Scientist: How does a small protein grip a largely helical surface where aromatic and aliphatic side chains lie among charged ones? It must cover the greasy parts without stranding charges away from water. The target is a putative adenylate kinase from Nanoarchaeota, and the minibinder has 82 residues.

Target: MIICITGVPGCGKSTIAKELSKKMNIEVLDISRFSIENKLYENYDDAYNTYIVDEEKLFSKIDEYIKNKDNIIIEGNFSHLYNKCDICIIIKTDPNILYKRLKERNYPYYKIFENIWAMNLEVLEDELESIKRPYYIFFNNNKEDIEIIVKNILEIINKG

Starting binder: PSPLQKLFDYYEDFVRELKSRGFRARMRLFLADFDEDELDVPGYDVFRDENGDVEKIIVTHNTIDEDGKKTRLIITLEKPKR

Co-folded model of the target and the binder:
């Protein structure tokens, strides 16, 4: 089973992936770290302060990595587009809370608004709908939401 | 509302209308230099396919952000390839 967790910076997708990993005793593949370790980046994207990754190369390397694995969590940008995703999760956060979190991380204003508006415009949802992939949305606004979200994901997995 | 919030509010209906017509939307903001006569003067670039149907629109809008920095909004609206 392959569980993909995505969301804009500041939504808490990494924290949720780690807590789910503990409950299920399965590995988390962090796309950002995986891309760096496998030298999959091509160009620097100034808008995201990150490297642009060739999606085809990324997904091919993921295929090789998980070839002998039964269960894995894949967390990060592009995870929702991975063709072998069985369960796709989008983590969202109230725009005002997201603003405060990104401001505390010292994001410049233009990056903060860019991320808030990507979430508000449903960019990730549009990408999933364009490939007809079902997904679940959870809101991570408070610390107590993390446990609730992980419990709900486990219920989805057990029903299915 | 802040200058960047006003800018996104200005374009929200336009972007949502094109999304309802099958376009994917991406909004990017950059620090950018521009002349004073380019401030708040939007530019539109329209790209058409071989049948004359719109396949891509790029909107460029220069503004000043909350810190007084020259900032450029780029909105890309593009139909997915089939």
């Amino acid at each position: 089973m392959i569980i993909c967790i995505t969301g804009v910076p500041g939504c808490g997708k990494s924290t949720i992936a780690k807590e789910l990993s503990k409950k299920m005793n399965i590995e988390v593949l962090d796309i950002s770290r995986f891309s760096i370790e496998n030298k999959l980046y091509e160009n620097y994207d100034d808008a995201y302060n990150t490297y642009i990754v060739d999606e085809e190369k990324l997904f091919s390397k993921i295929d090789e990595y998980i070839k002998n694995k039964d269960n894995i969590i894949i967390e990060g940008n592009f995870s929702h587009l991975y063709n072998k995703c069985d369960i796709c999760i989008i983590i969202k956060t109230d725009p005002n809370i997201l603003y405060k979190r990104l401001k505390e991380r010292n994001y410049p204003y233009y990056k903060i608004f860019e991320n808030i508006w990507a979430m508000n415009l449903e960019v990730l949802e549009d990408e999933l709908e364009s490939i007809k992939r079902p997904y679940y949305i959870f809101f991570n606004n408070n610390k107590e939401d993390i446990e609730i979200i992980v419990k709900n994901i486990l219920e989805i997995i057990n029903k299915g | 509302p802040s200058p960047l919030q006003k800018l996104f509010d200005y374009y929200e209906d336009f972007v949502r209308e094109l999304k309802s017509r099958g376009f994917r939307a991406r909004m990017r903001l950059f620090l950018a230099d521009f002349d004073e006569d380019e401030l708040d003067v939007p530019g539109y670039d329209v790209f058409r396919d071989e049948n004359g149907d719109v396949e891509k629109i790029i909107v460029t809008h220069n503004t000043i952000d909350e810190d007084g920095k020259k900032t450029r909004l780029i909105i890309t609206l593009e139909k997915p390839k089939r």

Colleague: Every structure and binding effect here is a model's prediction, with no assay behind it. Mutations are always in the binder, and the partners they touch are the target's. Each design builds on the running best, which changes only when predicted binding improves.

Scientist: What about phenylalanine 8 to tyrosine with aspartate 67 to histidine?

Colleague: Phe8, in the first helix, rests against Phe113 and Trp117, while loop residue Asp67 grazes Tyr109. Predicted binding is stronger, making this the running best. Tyr8 meets Trp117 and Leu121, and His67 lies against Tyr109. Either could help by covering more surface.

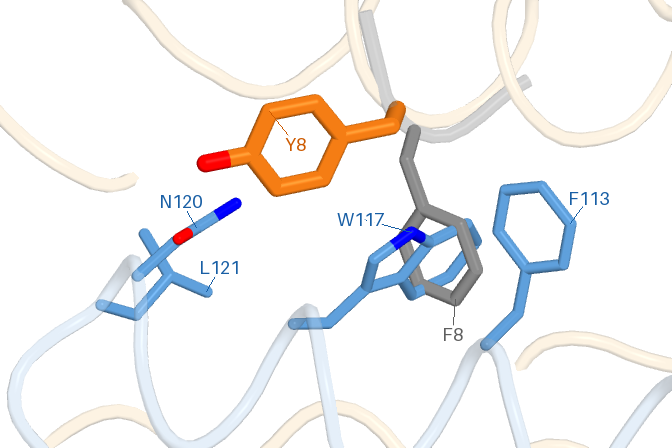
Phenylalanine 8 to tyrosine near Phe113, Trp117 and Leu121, with the old side chain gray, the new orange and target residues blue. In every panel, a dashed line is a polar contact in that particular model; the description keeps to bonds found in a majority of the models.

Scientist: And leucine 29 to methionine with glutamate 50 to serine?

Colleague: Leu29, on the first strand, touches Tyr110, Phe113, Glu114 and Trp117, with a backbone hydrogen bond to Glu114. Loop residue Glu50 has no lasting contact. The pair is computed to be unfavorable. Met29 keeps the hydrogen bond but loses the packing against Glu114, suggesting a poorer fit, though Ser50 could contribute.

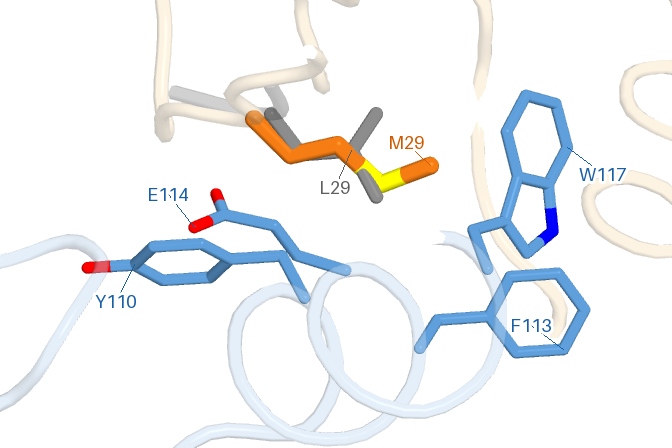
Leucine 29 to methionine among the target's Tyr110, Phe113, Glu114 and Trp117.

Scientist: What does lysine 19 to arginine do?

Colleague: From the first helix, Lys19 hydrogen-bonds to the Leu121 backbone and forms a salt bridge with Asp126. This design is predicted to bind worse. Arginine keeps the hydrogen bond but loses that bridge, so the geometry of the charge probably matters.

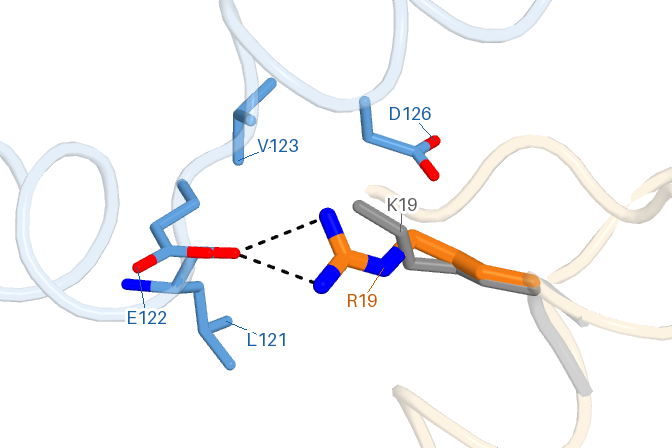
Lysine 19 to arginine near the target's Leu121 and Asp126, with the old binder overlaid on the new pose.

Scientist: Threonine 71 to valine with proline 80 to lysine?

Colleague: Thr71, on the fourth strand, brushes Tyr110, and loop residue Pro80 has no regular partner. This is a better predicted binder and becomes the running best. Val71 packs against Tyr110, while Lys80 reaches Asp126 and Ser130 and pairs with the charge of Glu129. Nonpolar contact, the salt bridge or both may be responsible.

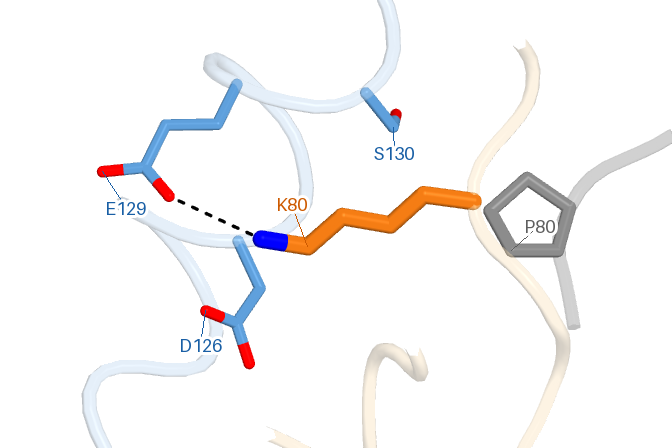
Proline 80 to lysine beside the target's Asp126, Glu129 and Ser130.

Scientist: How about glutamine 5 to glycine with tyrosine 8 to phenylalanine?

Colleague: Both helix residues touch Phe113 in the running best, and Tyr8 also meets Trp117 and Leu121. Predicted binding is weaker. Gly5 hardly reaches Phe113, and Phe8 loses Leu121. Either loss could matter, as could glycine's tendency to loosen helices.

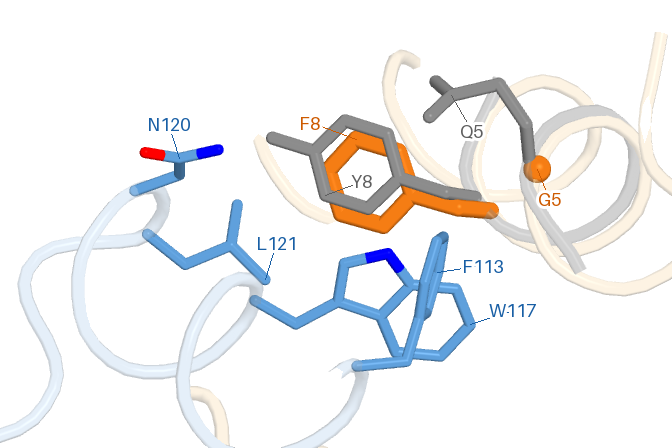
Glutamine 5 to glycine and tyrosine 8 to phenylalanine near the target's Phe113, Trp117 and Leu121.

Scientist: And methionine 27 to proline?

Colleague: Met27, on the first strand, lies against Trp117 and Leu121. The mutation is predicted to be beneficial and joins the running best. Pro27 keeps both partners and adds Ala118. Its compact ring may fit more closely while restraining the backbone.

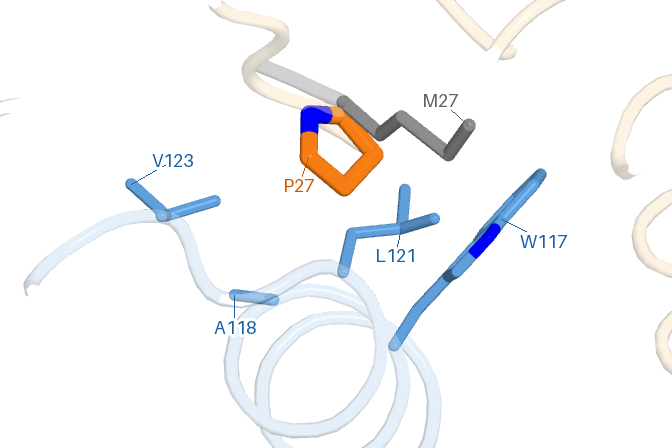
Methionine 27 to proline beside the target's Trp117, Ala118 and Leu121.

Scientist: What of leucine 29 to glutamate?

Colleague: Leu29 now sits among Tyr110, Phe113 and Glu114. Predicted binding is far weaker, and no reliable bound arrangement emerges. A carboxylate would probably pay heavily for shedding water between aromatic rings and another acid.

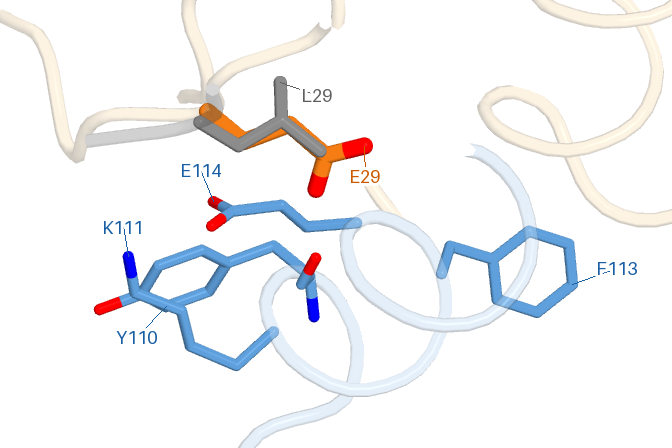
Leucine 29 to glutamate with the target's Tyr110, Phe113 and Glu114.

Scientist: Leucine 29 to tyrosine with leucine 73 to tyrosine?

Colleague: Leu29 has those same partners, and Leu73, on the fourth strand, touches Trp117. The pair is computed to be highly unfavorable. Tyr29 adds contact with Trp117 and a backbone hydrogen bond to Lys111, but Tyr73 loses its hold on the target. Either ring may be too bulky.

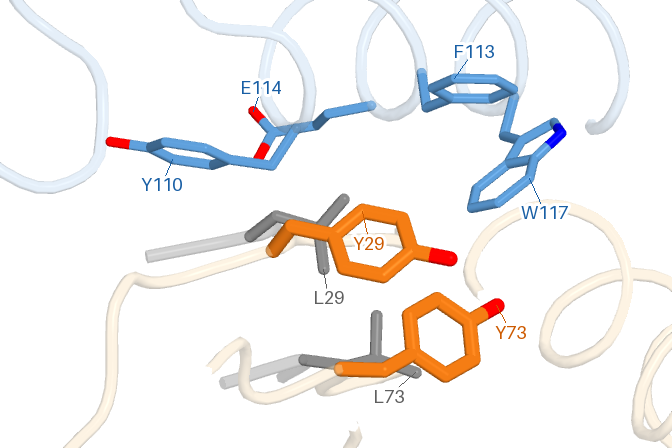
Leucine 29 to tyrosine and leucine 73 to tyrosine with the target's Tyr110, Phe113 and Trp117.

Scientist: What about phenylalanine 30 to proline?

Colleague: Phe30, on the first strand, leans on Tyr48 in a target loop. The mutation is predicted to be neutral and is not kept. Proline still touches Tyr48, suggesting that an aromatic ring is optional here.

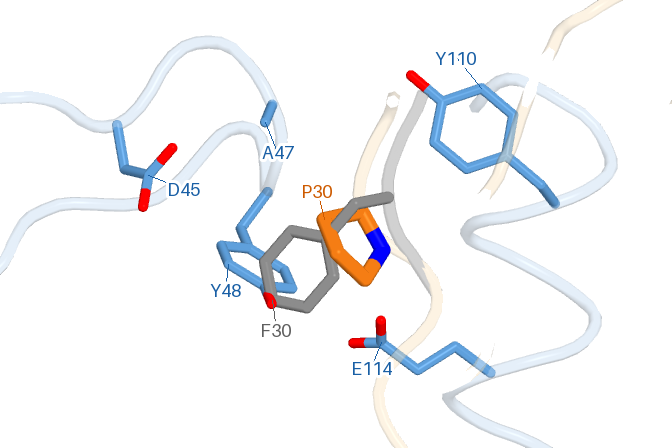
Phenylalanine 30 to proline near the target's Tyr48.

Scientist: And leucine 29 to tyrosine alone?

Colleague: Again leucine starts against Tyr110, Phe113 and Glu114. The design is predicted to bind far worse, even with the binder's Leu73 intact. Tyr29 keeps those partners and adds Trp117, so the contacts don't explain it. Crowding or a poorly accommodated hydroxyl might.

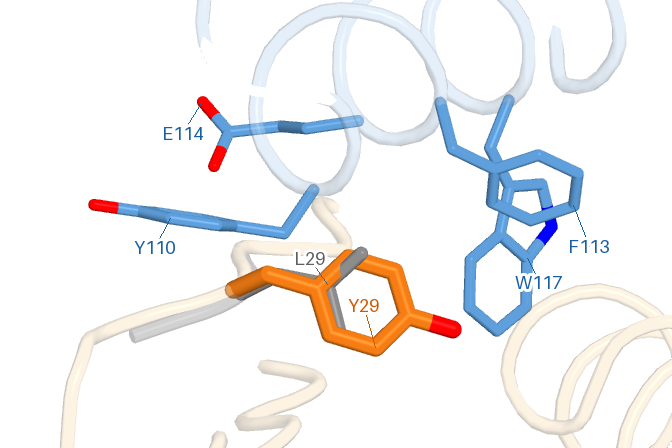
Leucine 29 to tyrosine among the target's Tyr110, Phe113, Glu114 and Trp117.

Scientist: How does alanine 25 to isoleucine fare?

Colleague: Ala25, on the first strand, skims Val123 and Asp126. The result is a poorer predicted binder. Isoleucine adds only a glancing contact with Leu121, while the binder's Pro27 loses Ala118. Extra bulk may nudge the strand away.

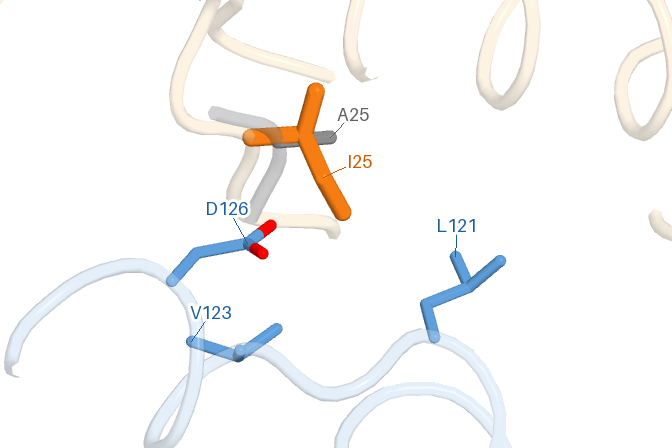
Alanine 25 to isoleucine near the target's Leu121, Val123 and Asp126.

Scientist: Lysine 19 to phenylalanine?

Colleague: Lys19 links the Leu121 backbone and the Asp126 carboxylate. The mutation is predicted to be strongly deleterious. The binder shifts, and Phe19 rests against Val123 and Asp126. Its ring can make neither polar link, which likely accounts for the cost.

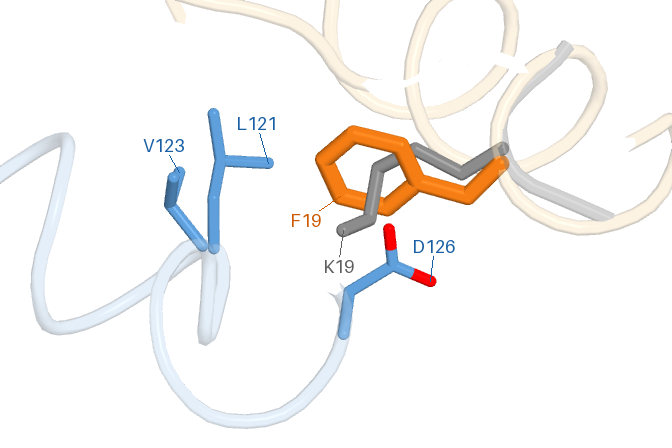
Lysine 19 to phenylalanine near the target's Leu121, Val123 and Asp126, with the old binder overlaid on the new pose.

Scientist: What about tyrosine 10 to lysine with histidine 67 to aspartate?

Colleague: Helix residue Tyr10 has no consistent target partner, and His67 lies against Tyr109. Predicted binding is about the same, so the running best stands. Lys10 stays off the interface, and Asp67 only grazes Tyr109. This hints that Tyr8 mattered more than His67 when they entered the binder together.

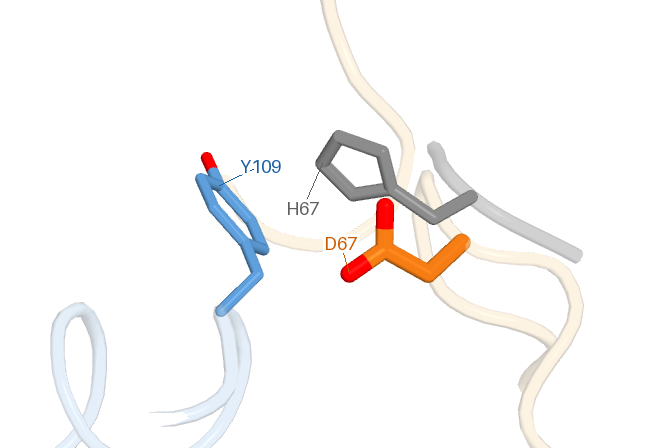
Histidine 67 to aspartate beside the target's Tyr109.

Scientist: And leucine 4 to aspartate with alanine 25 to glutamate?

Colleague: Leu4, early in the first helix, nestles against Tyr109, Tyr110 and Phe113, while Ala25 skims Val123 and Asp126. This is a far poorer predicted binder, with no trustworthy placement on the target. Asp4 may bury a charge among rings, and Glu25 may repel Asp126, but their effects cannot be separated.

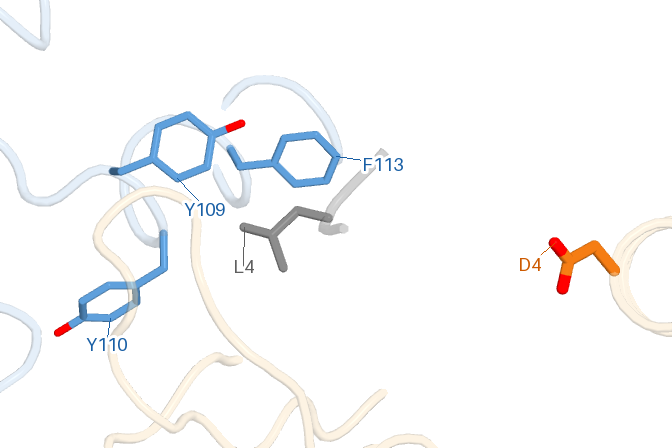
Leucine 4 to aspartate near the target's Tyr109, Tyr110 and Phe113, with the variant overlaid on the earlier pose.

Scientist: What does phenylalanine 30 to tyrosine do?

Colleague: Phe30 contacts Tyr48. The mutation is predicted to be neutral, and phenylalanine stays. Tyr30 makes the same contact, its hydroxyl apparently adding little.

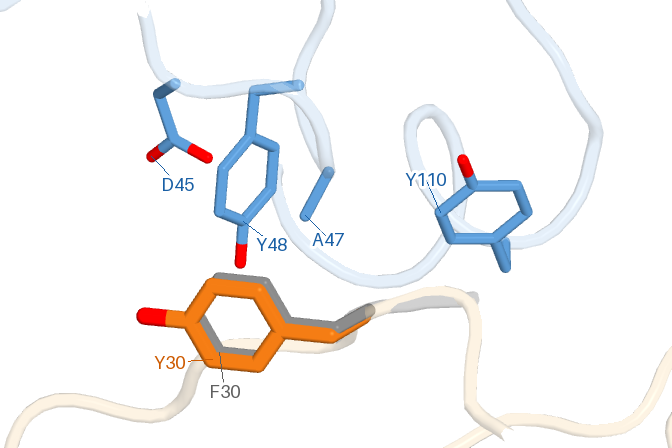
Phenylalanine 30 to tyrosine near the target's Tyr48.

Scientist: Leucine 4 to phenylalanine with lysine 80 to glutamine?

Colleague: Leu4 meets Tyr109, Tyr110 and Phe113, while Lys80 touches Asp126 and Ser130 and bridges to Glu129. The pair is computed to be unfavorable. Phe4 keeps leucine's partners, but Gln80 retains only Ser130. The lost salt bridge is a plausible cause, though the larger ring could also cost something.

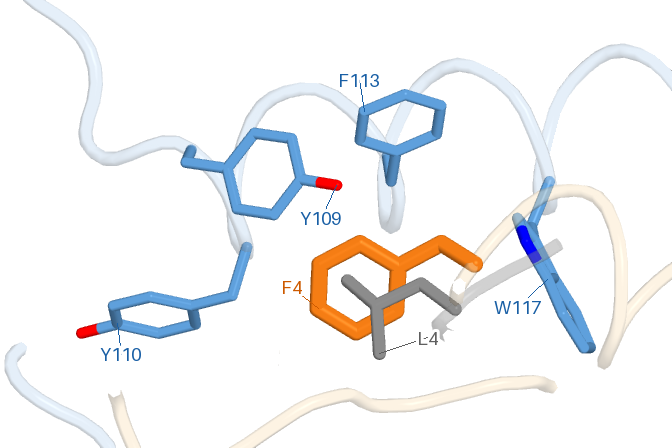
Leucine 4 to phenylalanine beside the target's Tyr109, Tyr110 and Phe113.

Scientist: Which design is best overall?

Colleague: The one carrying Tyr8, Pro27, His67, Val71 and Lys80. It is predicted to bind far better than the start, with a confidently modelled interface.

Its sequence: PSPLQKLYDYYEDFVRELKSRGFRARPRLFLADFDEDELDVPGYDVFRDENGDVEKIIVTHNTIDEHGKKVRLIITLEKKKR

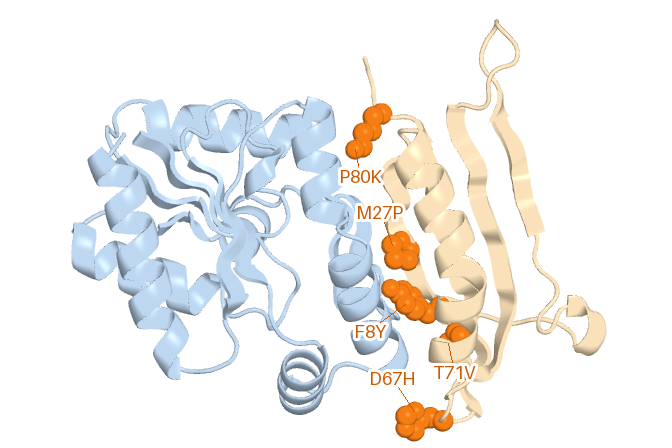
The whole final complex, with the target pale blue, the binder pale orange and side chains that differ from the start as orange spheres.

Scientist: So what does this target want from a binder?

Colleague: The predictions favor closely fitted, mostly nonpolar cover for the target's Tyr109, Tyr110, Phe113, Trp117 and Leu121. In the binder, that means leucine at 29 and compact proline at 27, with less direct support for Leu4, Tyr8, Val71 and Leu73. Toward the target's acidic edge, they favor lysine at 19 for Asp126 and the Leu121 backbone, and probably lysine at 80 for Glu129. Binder position 30 tolerates different rings, and 67 seems permissive. They argue against charge or a large ring at 29, against arginine or phenylalanine at 19, against bulk at 25, and probably against acids at 4 or 25.